Researcher: A tryptophan on a short strand marks this site, beside a helix rich in leucine and valine. The target is a DNA methyltransferase from Pseudomonadota, possibly just one domain, and the binder is a nanobody, numbered sequentially along its chain.

Target: MRDHAKTTFARQLRRAMTPAEHHLWARLRQRQLGGCRFRRQHPLGPYIVDFACLEKHLVVEVDGSGHLDSVADVGRDDWLRQHGFTVVRCWNHDVLDRTELVLEVILGALG

Starting nanobody: QVQLQESGGGLVQPGGSLRLSCAASGTLISALDMGWYRQAPGKERELVASINTYGSTKYAESVEGRFTISRDNVKNTLYLQMNSLKPEDTAMYYCRDKTFSSWGQGTQVTVSS

In silico complex, binder last:
Amino acid sequence: MRDHAKTTFARQLRRAMTPAEHHLWARLRQRQLGGCRFRRQHPLGPYIVDFACLEKHLVVEVDGSGHLDSVADVGRDDWLRQHGFTVVRCWNHDVLDRTELVLEVILGALG
Amino acid sequence: QVQLQESGGGLVQPGGSLRLSCAASGTLISALDMGWYRQAPGKERELVASINTYGSTKYAESVEGRFTISRDNVKNTLYLQMNSLKPEDTAMYYCRDKTFSSWGQGTQVTVSS
């Protein structure tokens, strides 16, 4: 659940998508995958997630080639899982180079 | 379709080593929680080792210090390095996608003199 204030704040803080996020969004938008509506840069609790399908309780995160803060990522994903979400985490290079396999993973998670 | 194919099993003497491989297709193991399971005759299938999407590993107490789970995301392959093998390690070993519960067909490991 999110409150109205966090929704407004998230819209103000929403950043531009990376090339990988753009690439994946082109395949997720308009119910193209499994008939599910994905939202991008969506606020959930204290976090803004890359993509969410709320009806299936699925979050998709696209990780860059930069250094991950594994402690922060674990805490974020644990919070999401405790609140009923399945989390799929994909690397930028897989989104760009192995797009169909990424979509198969996401489709499997939409179940 | 997700397919998991194990290889590398066989007959080995006690104290020996084997490396099991699980080649995945139709999925990306980098995006999945993966595990190795084993089933000895007359016993229930048990978790041996797991690796999550962050690379964090867990091991059954009976194999800790002797077995190492790893993966090669480029080759889309999961590994189990098994050292200091004992007769009680004899079992059919299975690769599993823990996220969506897909199983391989298994590879036999037999530890006998």
């Amino acid at each position: 659940m999110r409150d109205h204030a966090k929704t407004t704040f998230a819209r103000q803080l929403r950043r531009a998508m990376t090339p990988a996020e753009h690439h994946l969004w082109a395949r997720l938008r308009q119910r193209q995958l499994g008939g599910c509506r994905f939202r991008r840069q969506h606020p959930l609790g204290p976090y803004i997630v890359d993509f969410a399908c709320l009806e299936k309780h699925l979050v998709v995160e696209v990780d860059g080639s930069g250094h991950l803060d594994s402690v922060a990522d674990v805490g974020r994903d644990d919070w999401l899982r405790q609140h009923g979400f399945t989390v799929v985490r994909c690397w930028n290079h897989d989104v760009l180079d192995r797009t169909e396999l990424v979509l198969e993973v996401i489709l499997g998670a939409l179940g | 379709q997700v397919q998991l194919q194990e290889s590398g099993g066989g007959l080995v003497q006690p104290g020996g080593s084997l490396r099991l491989s699980c080649a995945a297709s139709g999925t990306l193991i980098s995006a999945l929680d993966m595990g190795w399971y084993r089933q000895a005759p007359g016993k229930e299938r048990e978790l041996v080792a797991s690796i999550n999407t962050y690379g964090s590993t867990k091991y059954a107490e009976s194999v800790e210090g002797r077995f190492t789970i790893s993966r090669d995301n480029v080759k889309n392959t999961l590994y189990l390095q098994m050292n200091s093998l004992k007769p009680e390690d004899t079992a059919m070993y299975y690769c599993r996608d823990k996220t969506f519960s897909s199983w391989g067909q298994g590879t036999q490991v037999t530890v006998s003199s």

How do the two meet?

Modeller: The structures and every shift in binding come from calculation, with nothing measured. In CDR1, the nanobody's Leu28 rests on target Asp94, Leu101 and Val102, Ser30 hydrogen-bonds to Asp94, and Ala31 touches Val105. Its CDR2 Tyr54 hydrogen-bonds to target Asp77, and its CDR3 Phe100 covers target Gly108 and Ala109. Framework residues Asn73 and Val74 make backbone hydrogen bonds to target Arg98. This design is the initial baseline.

Researcher: What do the CDR1 mutations Gly26Ser, Ser30Gly and Ala31Val do together?

Modeller: The variant is predicted to bind worse, and it has no reliable pose. Glycine cannot make the side-chain hydrogen bond to target Asp94, and branched valine may fit awkwardly against Val105, but their effects can't be separated.

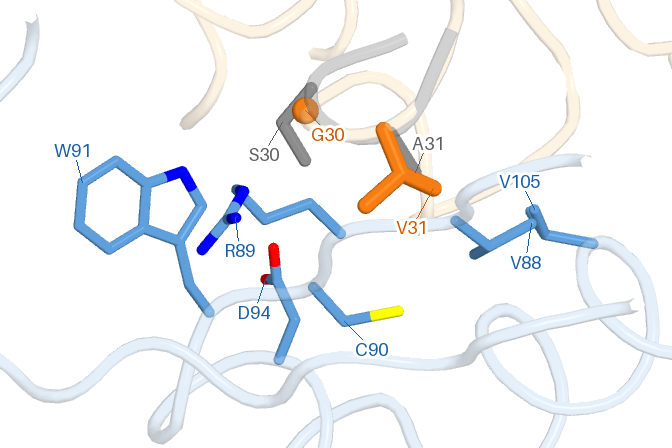
Ala31Val and Ser30Gly on the baseline pose near target Asp94 and Val105, with old side chains gray, new ones orange and target residues blue. Only one of the repeated predictions is pictured each time, with dashes for its possible hydrogen bonds; only those that persist from model to model count as bonds in the text.

Researcher: And Thr53Ser, in CDR2?

Modeller: The calculation disfavors it. Thr53 has no lasting contact with the target, yet removing its methyl group leaves the docking uncertain. The contacts don't explain this.

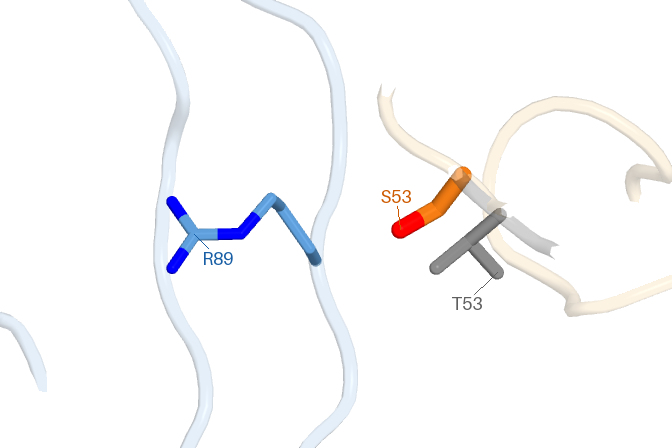
Thr53Ser near target Arg89.

Researcher: How does Gly26Ala fare with Phe100Trp?

Modeller: Predicted binding is worse, with no dependable placement. Gly26 only grazes target Leu101 and Glu104, while Phe100 lies over Gly108 and Ala109. Such small residues let a ring come close to the helix, and the larger indole may fit less well, though Ala26 could also be responsible.

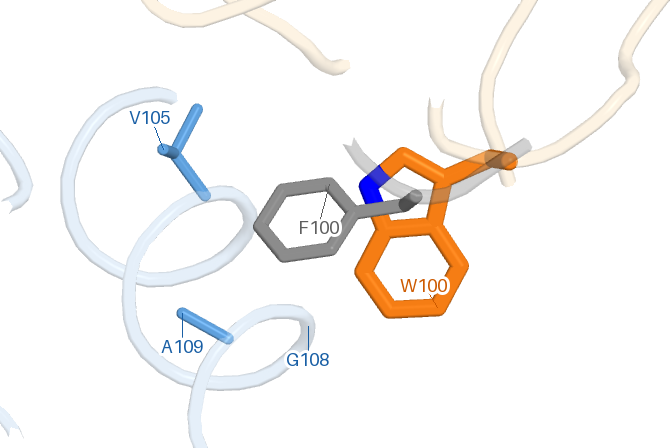
Phe100Trp beside target Val105, Gly108 and Ala109.

Researcher: What about Ala31Pro alone?

Modeller: It is disfavored by the calculation. Alanine sits against target Val105, whereas the proline variant finds no convincing pose. Proline restricts the backbone and removes an amide hydrogen, so it may distort CDR1.

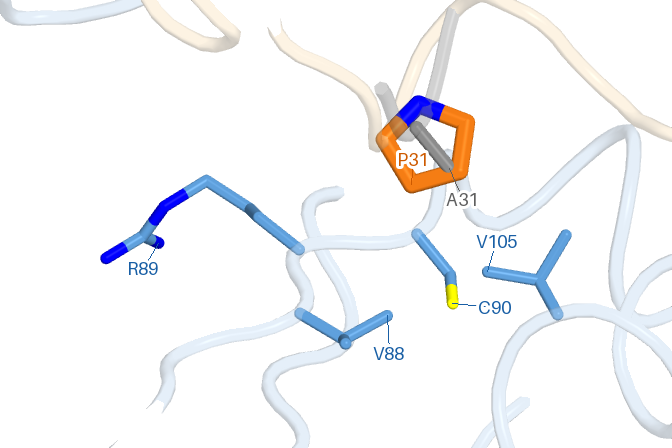
Ala31Pro near target Cys90 and Val105.

Researcher: Suppose Thr27Tyr, Leu28Trp and Tyr54Val come together.

Modeller: That variant is expected to bind worse, and its position on the target is unresolved. Bulky rings replace Thr27, which brushes target Leu101 and Val105, and Leu28, which nestles against Leu101 and Val102. Valine also lacks the hydroxyl that Tyr54 offers target Asp77. Crowding or the missing bond could each contribute.

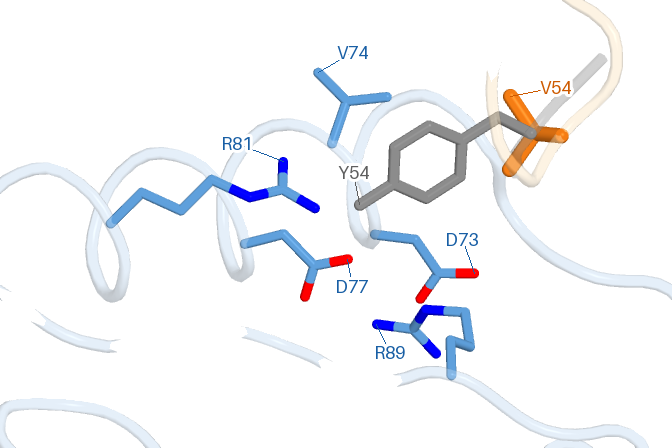
Tyr54Val on the baseline pose near target Asp73, Val74 and Asp77.

Researcher: Where do Gly26Ala, Leu28Tyr and Phe100Tyr lead?

Modeller: To weaker predicted binding, again without a trustworthy pose. Leu28 and Phe100 both meet largely nonpolar parts of the target helix, where a tyrosine hydroxyl might lack a partner. Ala26 is present too, so no single cause stands out.

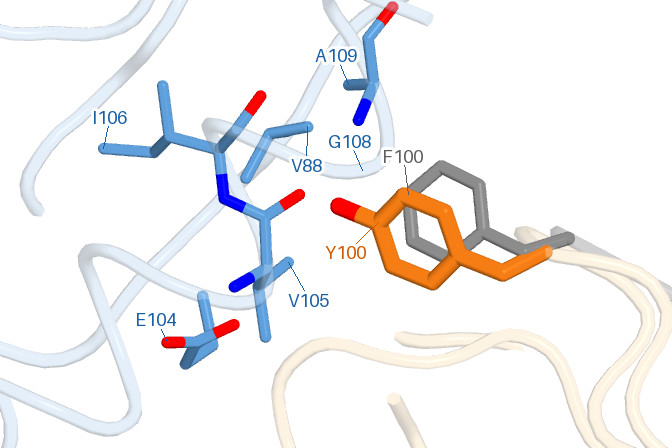
Phe100Tyr on the baseline pose near target Val105, Gly108 and Ala109.

Researcher: What happens with Gly26His and Ser101Gly?

Modeller: The calculation favors the pair, and this variant becomes the baseline. His26 skims target Leu101 and Glu104 just as glycine does, and the nanobody's residue 101, in CDR3, makes no steady contact either way. The contacts give no reason for the gain, and neither mutation can take the credit alone.

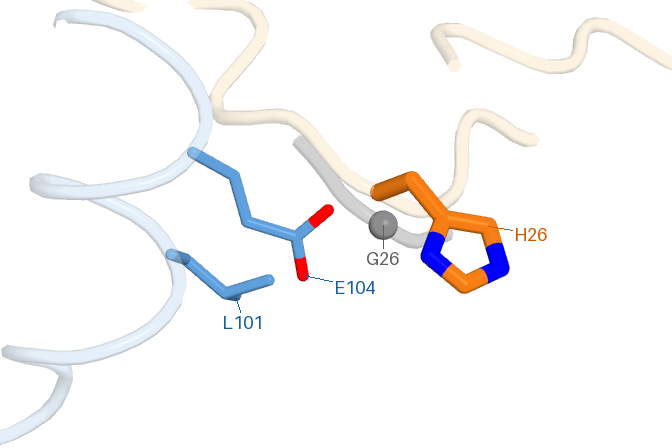
Gly26His beside target Leu101 and Glu104.

Researcher: How about Phe100Asn by itself?

Modeller: It is predicted to bind far worse. The ring covering target Gly108 and Ala109 gives way to a small polar amide, and no clear pose remains. Since this is the only mutation, it suggests that nonpolar coverage of that patch matters.

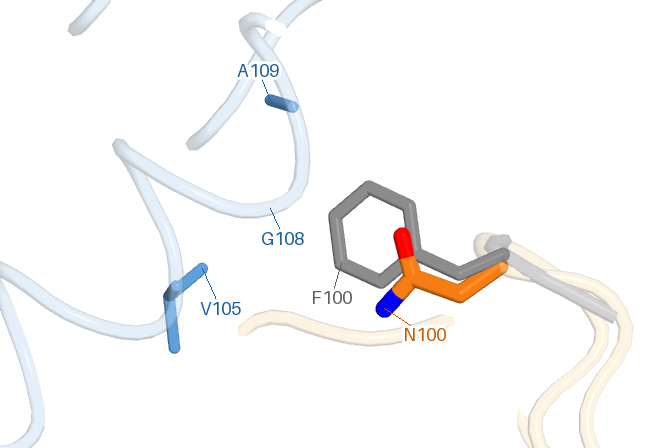
Phe100Asn on the baseline pose near target Val105, Gly108 and Ala109.

Researcher: Back in CDR1, what comes of Ser30Tyr, Ala31Met and Leu32Ile?

Modeller: This variant is predicted to bind better, and all three mutations enter the baseline. Tyr30 retains a hydrogen bond to target Asp94, packs against it as well as Cys90 and Trp91, and bonds to the Trp91 backbone. Met31 extends alanine's contact with target Val105 to Cys90 and Val102, plausibly because a long, flexible nonpolar chain can reach between strand and helix. Ile32 lightly touches Val105, where leucine has no steady contact, while the nanobody's Tyr54 loses its packing on target Asp73. This comparison alone can't apportion the gain.

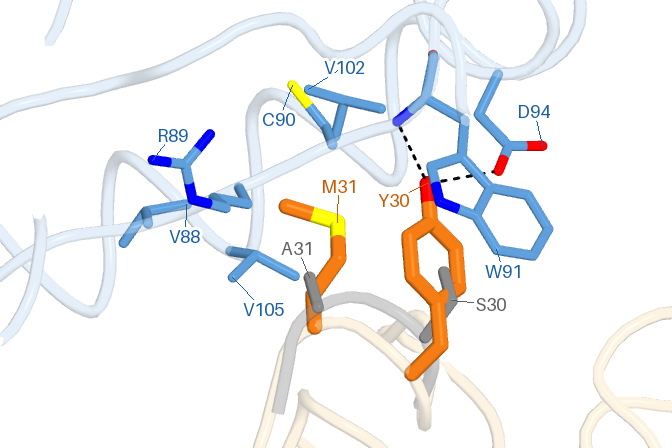
Ser30Tyr and Ala31Met among target Cys90, Trp91, Asp94, Val102 and Val105.

Researcher: What if histidine goes in twice, as Leu28His and Tyr54His?

Modeller: The calculation strongly disfavors that, and yields no credible pose. In the baseline, Leu28 lies against target Asp94, Arg98, Leu101 and Val102, while Tyr54 packs on target Val74 and Asp77 and hydrogen-bonds to Asp77 and Arg81. Histidine is more polar than leucine and shorter than tyrosine, so either site could suffer.

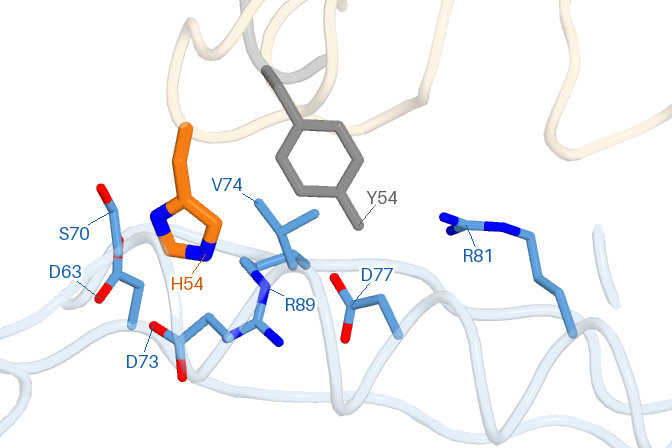
Tyr54His near target Val74, Asp77 and Arg81.

Researcher: And the combination of Thr27Asn, Ile32Gly and Phe100Ile?

Modeller: Modelled binding is much worse, and the complex is poorly defined. Thr27 and Ile32 have only glancing contacts with the target helix, whereas Phe100 now covers Val105 along with Gly108 and Ala109. Isoleucine is nonpolar but lacks a flat face, and glycine could loosen CDR1. Any of the three might be at fault.

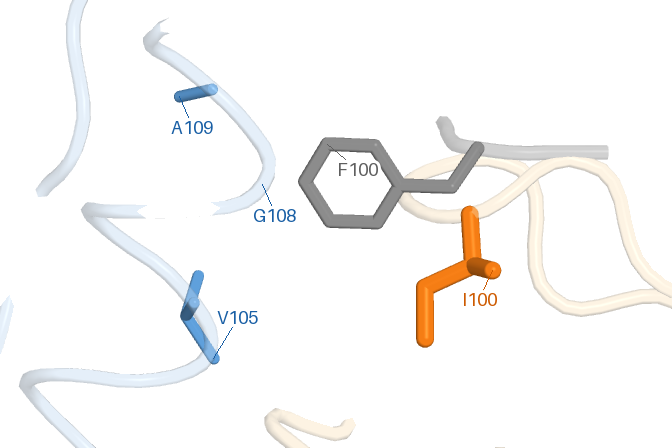
Phe100Ile on the baseline pose near target Val105, Gly108 and Ala109.

Researcher: What does Thr27Asn do on its own?

Modeller: It too is predicted to bind far worse. Asn27 still grazes target Leu101 but no longer Val105, and the pose shifts. Leu28 comes away from target Asp94 and Arg98, and Tyr54 from target Val74. Threonine may therefore help position the loop despite its light contact. It also means the preceding variant's loss can't simply be blamed on Ile100 or Gly32.

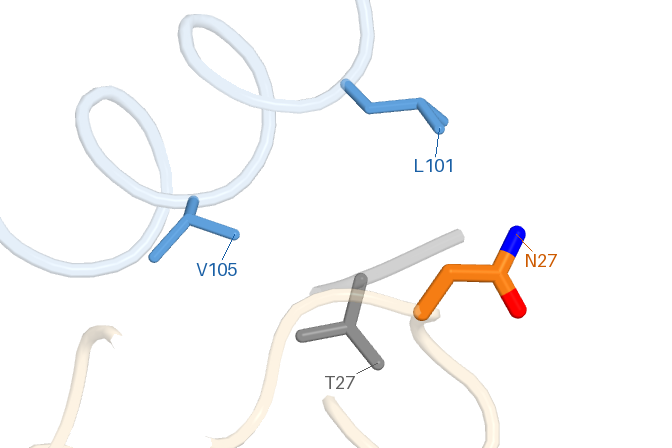
Thr27Asn beside target Leu101 and Val105.

Researcher: How do Met31Asp, Ile32Tyr and Phe100Asn compare with the baseline?

Modeller: They are heavily disfavored by the calculation, with no settled binding mode. Aspartate would bring a charge to methionine's place among target Cys90, Val102 and Val105, and tyrosine adds bulk near Val105. However, Phe100Asn alone causes a large predicted loss in an earlier baseline, so this says little about the other two.

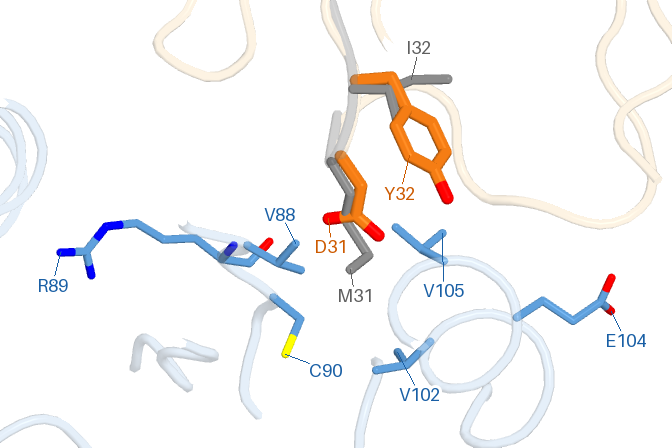
Met31Asp and Ile32Tyr on the baseline pose near target Cys90, Val102 and Val105.

Researcher: Then what of the single mutation Met31Asn?

Modeller: Predicted binding falls sharply, and the nanobody can't be placed with confidence. Asparagine is shorter and polar, probably a poor match for the target Cys90, Val102 and Val105 surface that methionine covers. Even without a charge, polarity seems unwelcome here.

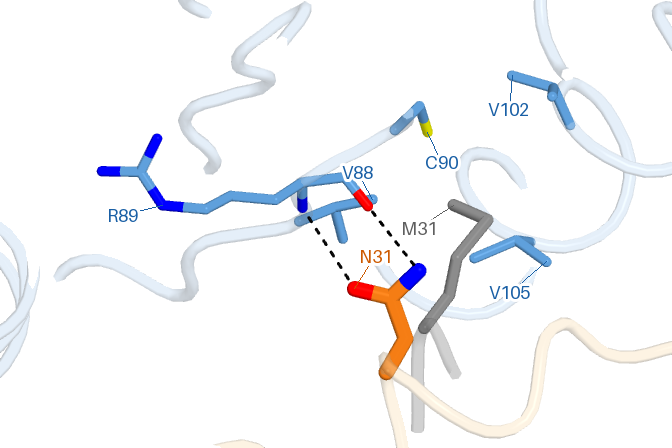
Met31Asn near target Cys90, Val102 and Val105.

Researcher: What is the result for Tyr54Arg?

Modeller: The variant is predicted to bind much worse. Tyrosine's hydrogen bonds to target Asp77 and Arg81 give way to salt bridges with Asp73 and Asp77, plus packing on Asp73 and Arg89. But Arg54 also lies close to the positive charges of target Arg76 and Arg89.

Elsewhere, the nanobody's Met31 gains a backbone hydrogen bond with target Arg89, its Thr53 packs on that same arginine, and its Asp33 pairs with target Arg81, while Leu28 loses target Val102. Repulsion and the lost nonpolar packing may outweigh all these additions. A patch of mixed charge seems better served by neutral tyrosine.

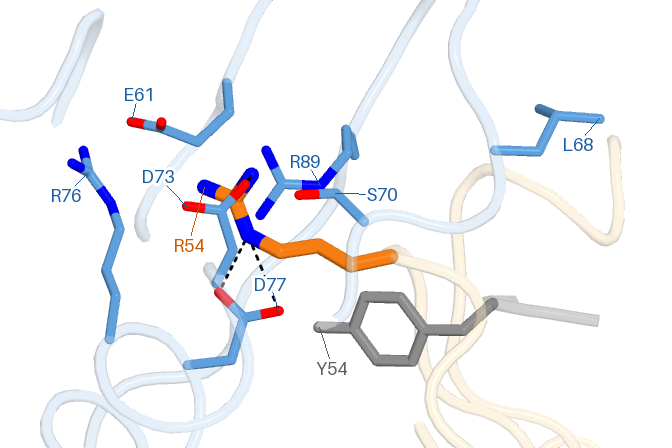
Tyr54Arg among target Asp73, Arg76, Asp77 and Arg89.

Researcher: And Tyr30Ser, which restores the starting residue?

Modeller: It is favored by the calculation and becomes the baseline. Ser30 keeps a hydrogen bond to target Asp94, giving up tyrosine's packing on Cys90, Trp91 and Asp94 and its bond to the Trp91 backbone. The contacts don't show why this helps, though the ring may carry some strain. By inference, the earlier CDR1 gain comes from Met31, Ile32 or both.

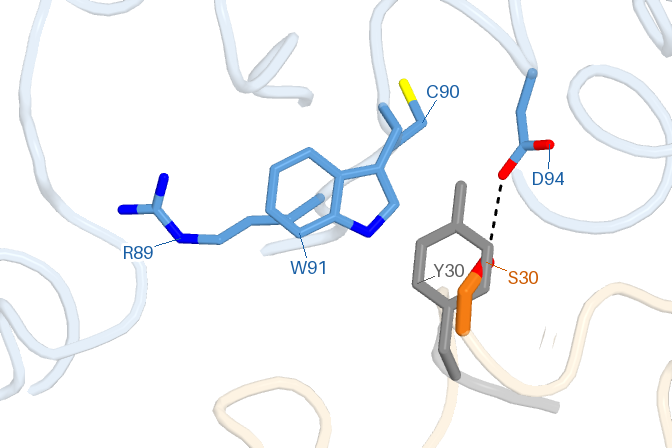
Tyr30Ser near target Cys90, Trp91 and Asp94.

Researcher: Which design comes out best overall?

Modeller: That variant, which carries Gly26His, Ala31Met, Leu32Ile and Ser101Gly. It is predicted to bind far better than the starting nanobody, with a confidently modelled interface.

Final nanobody: QVQLQESGGGLVQPGGSLRLSCAASHTLISMIDMGWYRQAPGKERELVASINTYGSTKYAESVEGRFTISRDNVKNTLYLQMNSLKPEDTAMYYCRDKTFGSWGQGTQVTVSS

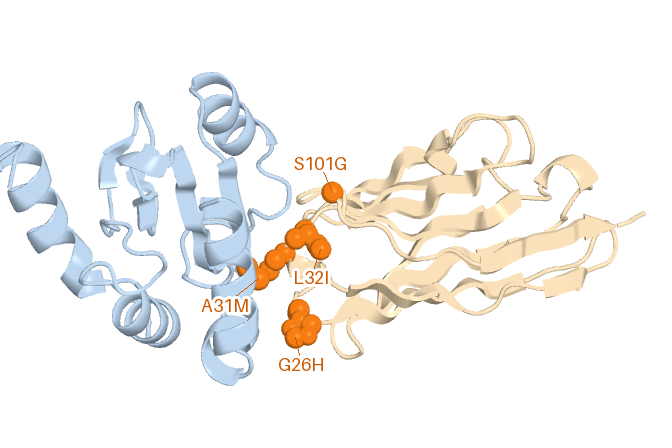
The final complex, with the target pale blue, the binder pale orange and side chains that differ from the start as orange spheres.

Researcher: So what does this target want from a binder?

Modeller: The predictions favor nonpolar coverage of its helix and the adjoining strand. On the nanobody, that means leucine at 28 against target Asp94, Arg98, Leu101 and Val102, flexible methionine at 31 against Arg89, Cys90, Val102 and Val105, and phenylalanine at 100 over Val105, Gly108 and Ala109.

Around these, they favor neutral hydrogen bonding: small Ser30 to target Asp94, Tyr54 to target Asp77, and a backbone bond from framework Asn73 to target Arg98. Thr27 and Thr53 are worth keeping despite little or no contact. His26, Ile32 and Gly101 belong to favored combinations, but their individual value is unknown.

The calculations argue against asparagine at 27, 31 or 100, proline at 31 and arginine at 54. Larger rings at 28 or 100 appear only in disfavored combinations, so that warning is weaker. Extra contacts are no guarantee either, since both Arg54 and Tyr30 add some and are predicted to bind worse than the tyrosine and serine kept at those positions.